# Nanobody substitutions against a core-binding domain

The target is a core-binding (CB) domain-containing protein, possibly just one domain of it.

Target sequence: MNLEMIEQEIASTFDTYEISVEKRIRYISGMKHFAEYLHKNNLELDEVEESVIQDYTNELKSYGYPDLFINNNLKAVRKYFSYPKNHLNF

Starting nanobody, numbered sequentially along the chain: QVQLVESGGGLVQPGGSLRLSCAASRSTSKILEMGWYRQAPGKERESVASHSFLGEIKYADSVKGRFTISRDNAKNTVYLQMNSLKPEDTAVYYCTTFGLRTRELSWGQGTQVTVSS

Here is the predicted structure of the unmutated complex.
Amino acid sequence: MNLEMIEQEIASTFDTYEISVEKRIRYISGMKHFAEYLHKNNLELDEVEESVIQDYTNELKSYGYPDLFINNNLKAVRKYFSYPKNHLNF
Amino acid sequence: QVQLVESGGGLVQPGGSLRLSCAASRSTSKILEMGWYRQAPGKERESVASHSFLGEIKYADSVKGRFTISRDNAKNTVYLQMNSLKPEDTAVYYCTTFGLRTRELSWGQGTQVTVSS
């Protein structure tokens, strides 16, 4: 799957979440940033593990990104790989 | 397409313990979240415990301190250790999964847990 298709999938996935418009925009942006990292490193979404997220974090630190930016992007990544909370209430 | 195989239910006295298991069939896609829901007679289904692929664990307040969820990612299997069981824990317990690509919940057939003296 090419990068454009993955980015569209990310946007459509977050559209199904019950989150604020502000959070949705930030999560889409943060997860697209992570998808570009995966593409650059020839990694698929199915290959993501905690070590991949740690390596991504270390790369962002090495480029000098502020902690706030890094933490926001990590929140987006972890939200993408989480279970929508609203299903818990049946 | 995930198939779920549940085991470990049964009849137990108050204060007893049971251990539920649920194995997911082989999948070409990563399973993000595995967990347990239950439905008692006359009540709506409720979430009991969940375990994400990245290690986040959640419990219903009613089971905190008594139930422990664990997960084996290599086997796509989730476990629920239920200790200090009470009559109000009586329910059908369902294993559930949420897949990375499908973005859909899957449920098992359920296993009956009955806590009665």

All structures and binding effects here come from computation, so experiments might show something different.

## Step 1: K30Y

In the binder's CDR1, Lys30 rests against the target's Asp46 and hydrogen-bonds to its backbone. What does K30Y do?

Result: The substitution is predicted to impair binding, and the starting sequence remains the working design. The variant has no reliable placement on the target. A rigid, neutral ring may suit this acidic stretch less well than a flexible, positive lysine.

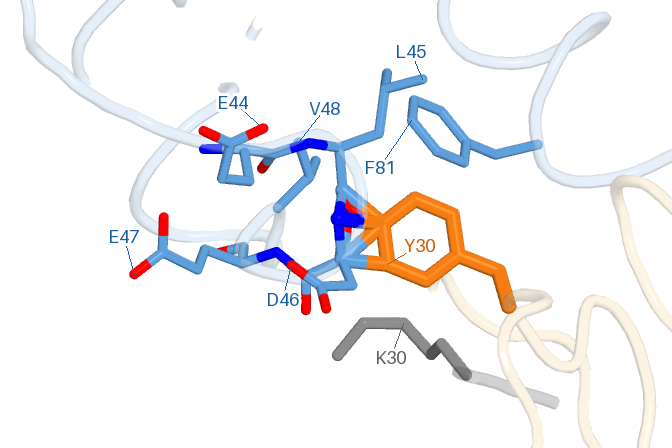
K30Y beside target Asp46, with the old side chain gray, the new one orange and target residues blue. Only one of the repeated predictions is pictured each time, with dashes for its possible hydrogen bonds; the text goes by what most predictions agree on, which may be fewer bonds.

## Step 2: L32F

The binder's Leu32, also in CDR1, lies against the target's Phe81. How does L32F, which brings in an aromatic ring, compare?

Result: L32F is predicted to impair binding and is dropped. No dependable pose emerges. Aromatic rings often pair well, but there may be too little room for another beside Phe81.

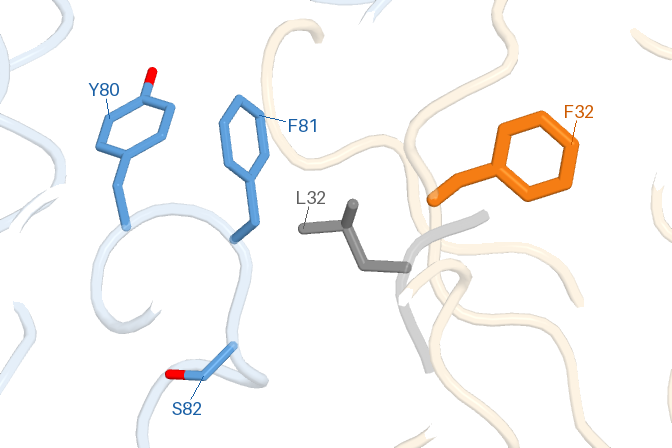
L32F near target Tyr80, Phe81 and Ser82.

## Step 3: R103V

Arg103 in the binder's CDR3 touches target Thr13 and Tyr80, and hydrogen-bonds to Tyr17 and the Tyr80 backbone. What follows from R103V?

Result: Valine is predicted to impair binding, so arginine stays. The variant's position is uncertain, but a short hydrocarbon side chain can supply neither arginine's reach nor its hydrogen bonds.

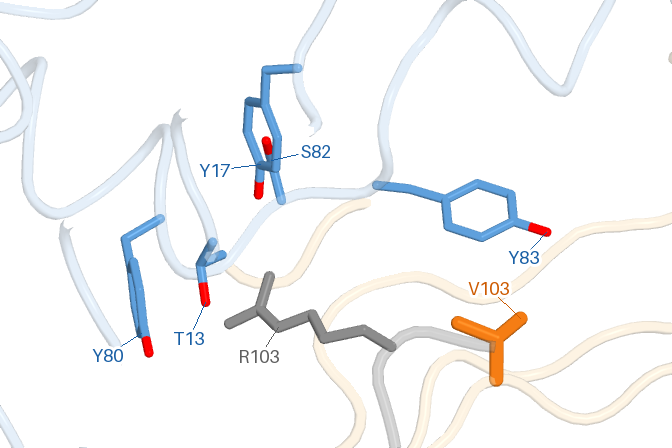
R103V laid onto the earlier pose, near target Thr13, Tyr17 and Tyr80.

## Step 4: S52T

Ser52 in the binder's CDR2 makes no consistent contact with the target. Does the methyl group added by S52T matter?

Result: S52T is predicted to improve binding greatly and enters the working design. Thr52 only grazes target Phe81 and Ser82, while binder Arg101 loses its salt bridge to target Glu9. These contacts do not explain so large a gain, though the branched side chain might steady the loop.

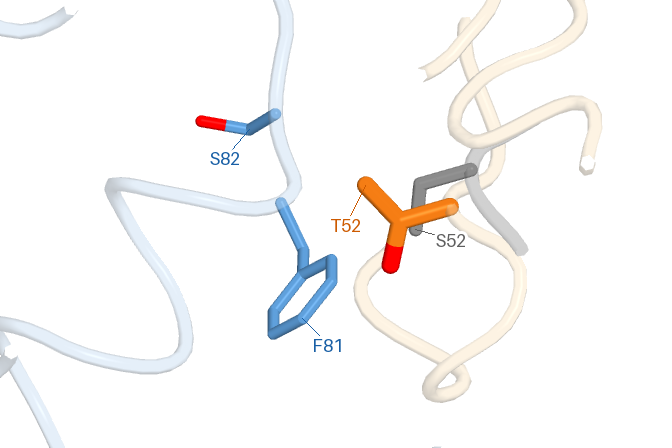
S52T beside target Phe81 and Ser82.

## Step 5: R103H

Binder Arg103 still contacts target Thr13, Tyr17 and Tyr80. What happens with R103H, whose ring can form hydrogen bonds?

Result: A large impairment of binding is predicted, and the working design keeps Arg103. The complex cannot be modelled with confidence. Like valine, histidine is shorter than arginine, and it is usually neutral, suggesting that this site needs the long, charged side chain.

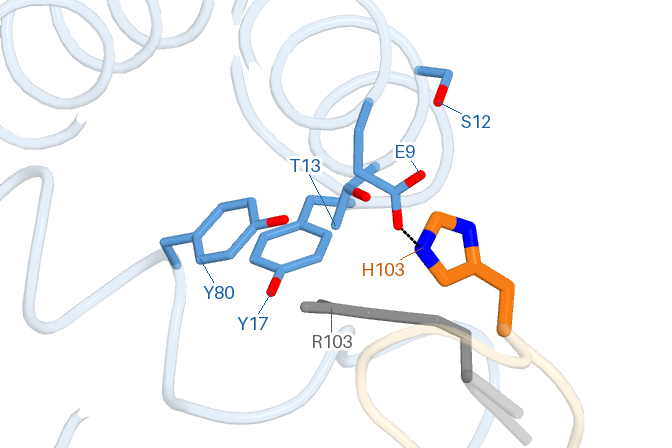
R103H near target Thr13, Tyr17 and Tyr80.

## Step 6: L105I

Leu105 in the binder's CDR3 leans on the target's Tyr83. How does L105I, a swap between isomers, fare?

Result: It is predicted to impair binding and is set aside. Ile105 still meets Tyr83, so the contacts offer no clear explanation. Branching nearer the backbone may fit the ring or the loop less comfortably.

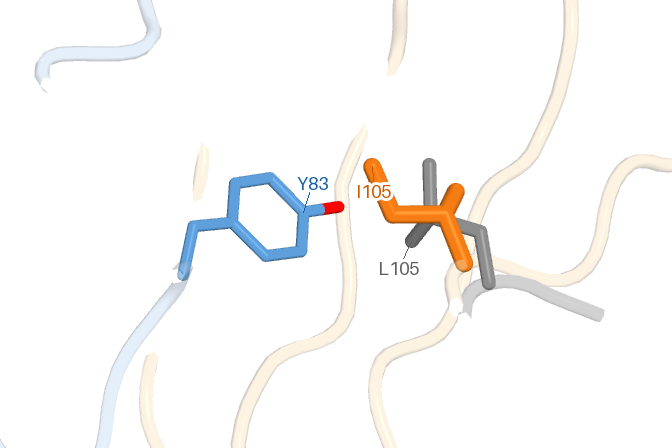
L105I next to target Tyr83.

## Step 7: E33V

Glu33 in the binder's CDR1 sits against target Tyr83 and hydrogen-bonds to its backbone. What is the effect of the nonpolar replacement E33V?

Result: Predicted binding is essentially unchanged, and Glu33 is retained. Val33 gives up the hydrogen bond but touches target Ser82 and Tyr83. Elsewhere in the binder, Lys30 gains a backbone hydrogen bond to target Asp46 and Phe98 loses contact with Ser82. The gains and losses may cancel.

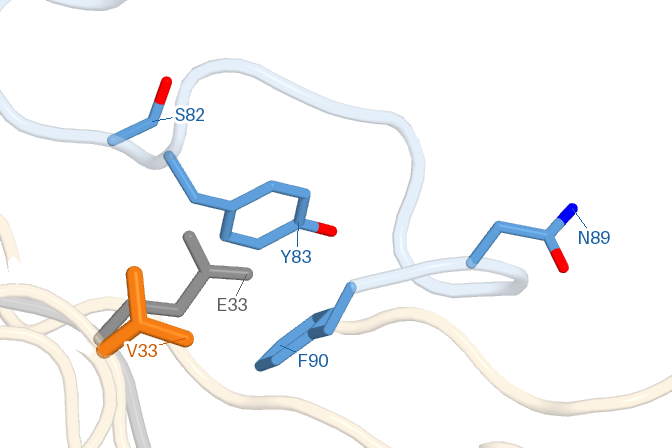
E33V near target Ser82, Tyr83 and Phe90.

## Step 8: L32I

Binder Leu32 continues to rest on target Phe81. What does L32I do by moving the side chain's branch point?

Result: Isoleucine is predicted to improve binding by a wide margin and joins Thr52 in the working design. Ile32 keeps the Phe81 contact, and binder Thr52 now settles against target Ser82. A compact side chain branched near the backbone may seat this region better, although the small change in contacts hardly accounts for the size of the effect.

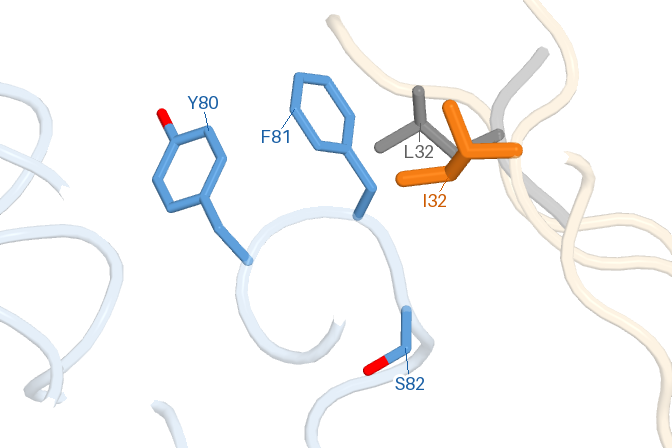
L32I beside target Tyr80, Phe81 and Ser82.

## Step 9: F53N and L100N

In the binder, Phe53 of CDR2 contacts target Val48 and Phe81, while Leu100 of CDR3 contacts Leu45, Asp46 and Phe81. What happens when F53N and L100N make both positions polar?

Result: Together they are predicted to impair binding severely, and neither is kept. The variant finds no well-defined pose. Amides probably cover this largely hydrophobic surface poorly, but the loss cannot be assigned to either substitution alone.

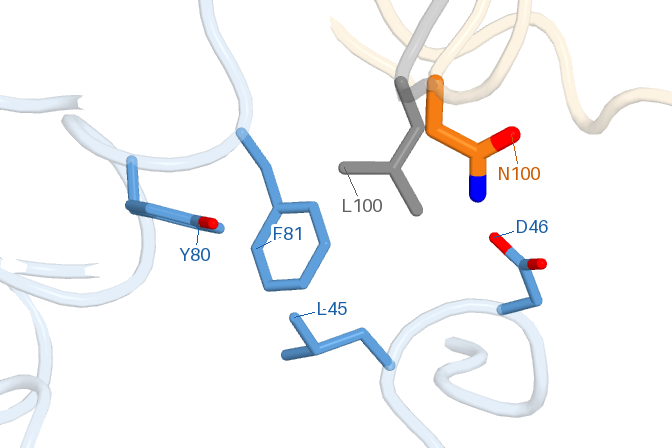
L100N laid onto the earlier pose, near target Leu45, Asp46 and Phe81.

## Step 10: F98Y

Phe98 in the binder's CDR3 lies along target Ser82, Tyr83 and Pro84. Does adding a hydroxyl through F98Y make a difference?

Result: No appreciable change in binding is predicted, so Phe98 stays. Tyr98 touches the same residues, suggesting that the ring does the work and the hydroxyl is merely tolerated.

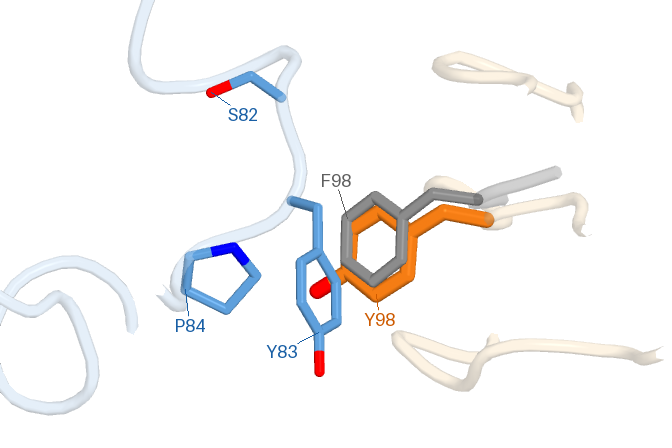
F98Y alongside target Ser82, Tyr83 and Pro84.

## Step 11: T52N and F53V

Binder Thr52 touches target Ser82, and its neighbor Phe53 touches Val48 and Phe81. How do T52N and F53V act together?

Result: The pair is predicted to improve binding, and both pass into the working design. Asn52 hydrogen-bonds to target Ser82, and Val53 forms a backbone-to-backbone hydrogen bond with target Glu50. Binder Glu33 also gains a hydrogen bond to Ser82, and binder Leu54 reaches target Val77.

In exchange, binder Lys30 loses its hydrogen bond to the target's Val48 backbone and its salt bridge to Glu49, and framework Ser47 parts from target Phe90. A closer fit of CDR2 may outweigh these losses, though neither substitution can be credited separately.

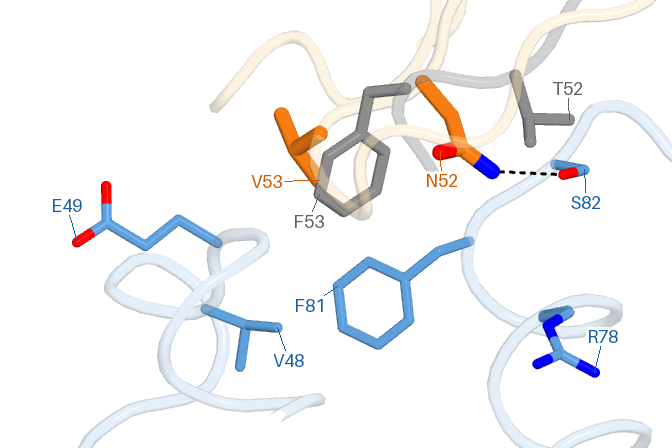
T52N and F53V near target Val48, Glu49, Phe81 and Ser82.

## Step 12: G55P

Gly55 in the binder's CDR2 just brushes the target's Glu50. What comes of stiffening the loop with G55P?

Result: Proline is predicted to impair binding sharply and is not adopted. The nanobody's placement becomes unreliable. Glycine permits backbone angles that proline cannot take, so the substitution may distort the loop carrying Asn52, Val53 and Leu54.

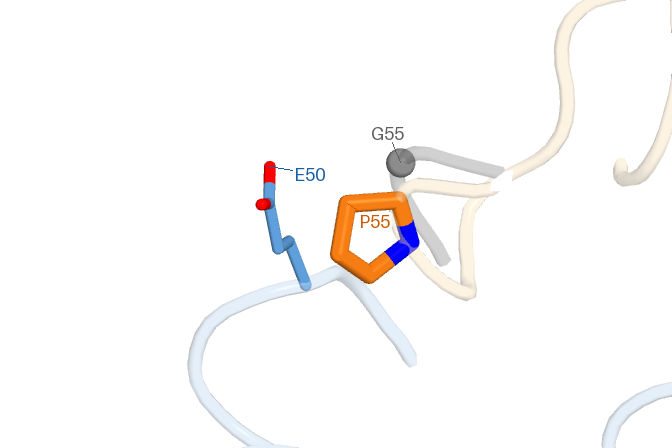
G55P laid onto the earlier pose, beside target Glu50.

## Step 13: E33G

Binder Glu33 now touches target Ser82 and hydrogen-bonds both to it and to the Tyr83 backbone. What if E33G removes the side chain?

Result: Its removal is predicted to impair binding, so Glu33 remains. Gly33 scarcely reaches Tyr83, the pose shifts, and binder Asn52 loses its hydrogen bond to Ser82. Binder Tyr37 and Ser50 come against Tyr83, and Tyr37 hydrogen-bonds to the target's Pro84 backbone, apparently without making up the loss. Valine was tolerated here earlier, but it offered some packing, and the hydrogen bonds to Ser82 had not yet formed.

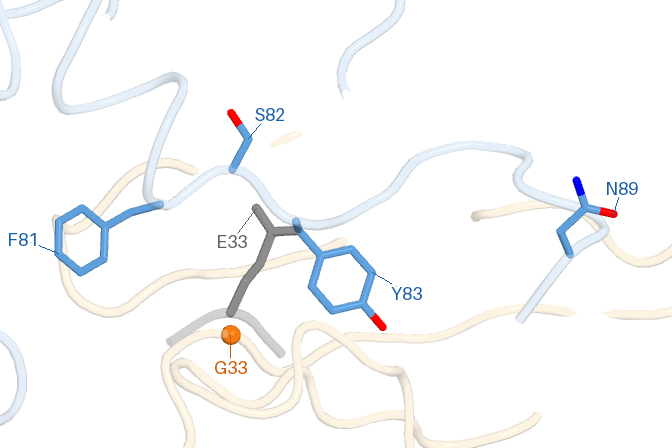
E33G near target Ser82 and Tyr83.

## Step 14: I32W

Binder Ile32 sits against target Phe81. How does the broad indole ring of I32W fare there?

Result: I32W is predicted to impair binding heavily, and isoleucine is kept. No trustworthy pose is found. Taken with the phenylalanine variant, this suggests a tight space that suits a branched aliphatic side chain better than a ring.

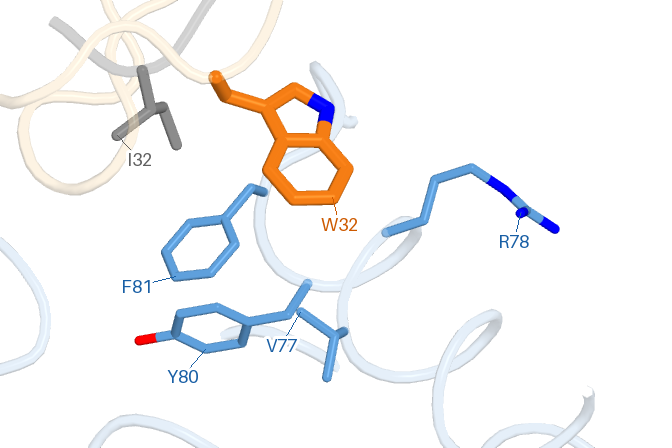
I32W near target Val77, Arg78, Tyr80 and Phe81.

## Step 15: F98L

Binder Phe98 still spans target Ser82, Tyr83 and Pro84. What happens with F98L, which is hydrophobic but not aromatic?

Result: Leucine is predicted to impair binding, leaving the working design as it is. Leu98 contacts Ser82 and Tyr83 but misses Pro84. Binder Glu33 loses its hydrogen bond to Ser82, while binder Val53 picks up target Glu49. Since tyrosine preserved the Pro84 contact, a flat ring probably covers this stretch best.

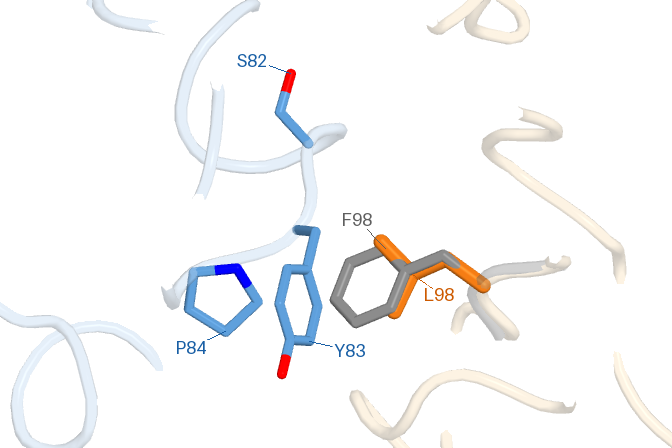
F98L alongside target Ser82, Tyr83 and Pro84.

## Step 16: L54I

Leu54 in the binder's CDR2 nestles among target Ile53, Val77, Arg78 and Phe81. What does L54I change?

Result: Binding is predicted to stay about level, and Leu54 is retained. Ile54 trades Val77 for target Glu49 and keeps the other contacts. This patch seems to accept either shape of a medium-sized aliphatic side chain.

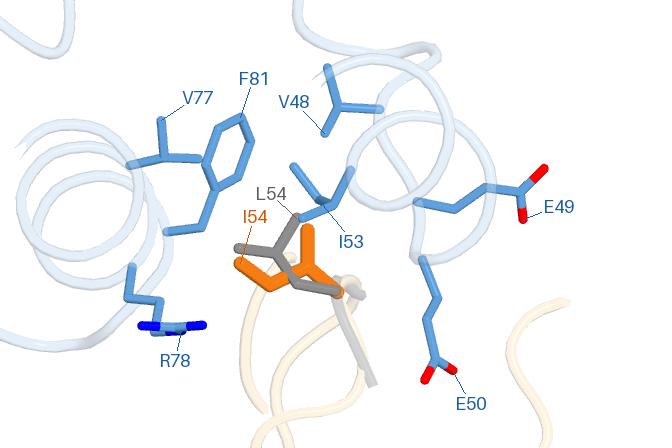
L54I among target Glu49, Ile53, Val77, Arg78 and Phe81.

## Step 17: E33I

Binder Glu33 holds its hydrogen bonds to target Ser82 and the Tyr83 backbone. How does the hydrophobic alternative E33I compare?

Result: E33I is predicted to impair binding and is discarded. Ile33 touches target Ser82, Tyr83 and Phe90. Binder Tyr37 and Ser50 also reach Phe90, and Tyr37 hydrogen-bonds to the target's Leu88 backbone. However, glutamate's hydrogen bonds are gone, and binder Asn52 and Phe98 both lose their hold on Ser82. As with glycine, the likely cost is the polar network at Ser82, which was absent when valine was tried.

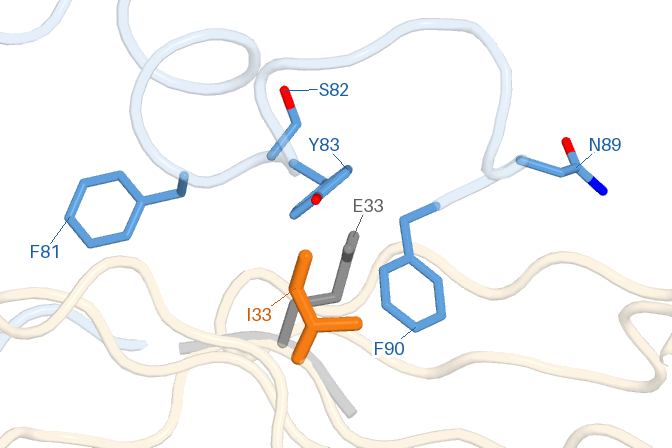
E33I near target Ser82, Tyr83 and Phe90.

## Step 18: L54W

Binder Leu54 occupies the patch formed by target Ile53, Val77, Arg78 and Phe81. What follows when L54W enlarges it?

Result: Tryptophan is predicted to impair binding markedly, so leucine stays. Trp54 keeps Ile53 and Phe81 but exchanges Val77 and Arg78 for target Glu49 and Glu50. Binder Val53 loses its backbone hydrogen bond to Glu50, and binder Glu33 comes away from Ser82.

New contacts, including a salt bridge from binder Lys30 to Glu49, evidently do not compensate. The ring is probably too large for a site that accommodates leucine or isoleucine.

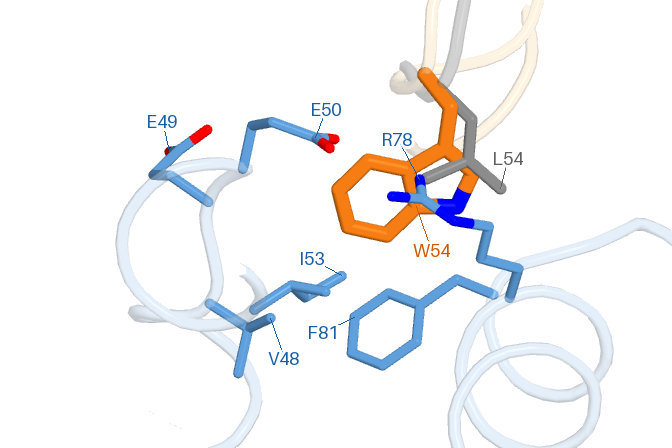
L54W near target Glu49, Glu50, Ile53 and Phe81, with the old binder laid onto the new pose.

## The final design

The best design overall is the one from step 11, which differs from the start by L32I, S52N and F53V. It is predicted to bind far better than the starting nanobody, and its interface is modelled with confidence.

Final sequence: QVQLVESGGGLVQPGGSLRLSCAASRSTSKIIEMGWYRQAPGKERESVASHNVLGEIKYADSVKGRFTISRDNAKNTVYLQMNSLKPEDTAVYYCTTFGLRTRELSWGQGTQVTVSS

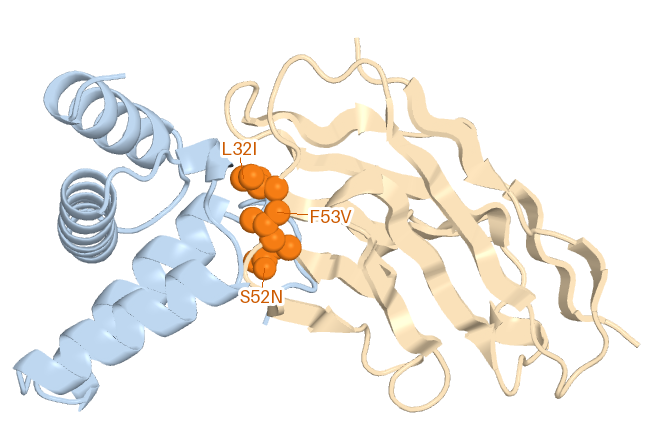
The final complex, with the target pale blue, the binder pale orange and side chains that differ from the start as orange spheres.

## What this target wants from a binder

The predictions favor a binder centered on the target's Tyr80 to Pro84 stretch. Against target Phe81, they prefer compact aliphatic side chains: isoleucine at binder position 32, and leucine or isoleucine at 54, which also meets target Ile53 and Arg78. Along target Ser82, Tyr83 and Pro84, they favor phenylalanine or tyrosine at binder position 98, with leucine at 105 against Tyr83.

The favored polar contacts come from binder Glu33 and Asn52 at target Ser82, and from Arg103 at target Tyr17 and the Tyr80 backbone. Binder Val53, tested only together with Asn52, adds a backbone hydrogen bond to target Glu50. Binder Lys30 and Leu100 cover target Asp46, with Leu100 also reaching Leu45.

The predictions disfavor aromatic rings at binder positions 30 and 32, tryptophan at 54, proline at 55, shorter replacements for Arg103, and asparagine at both 53 and 100. They also argue against giving up the hydrogen bonds around target Ser82, once formed, for extra packing elsewhere.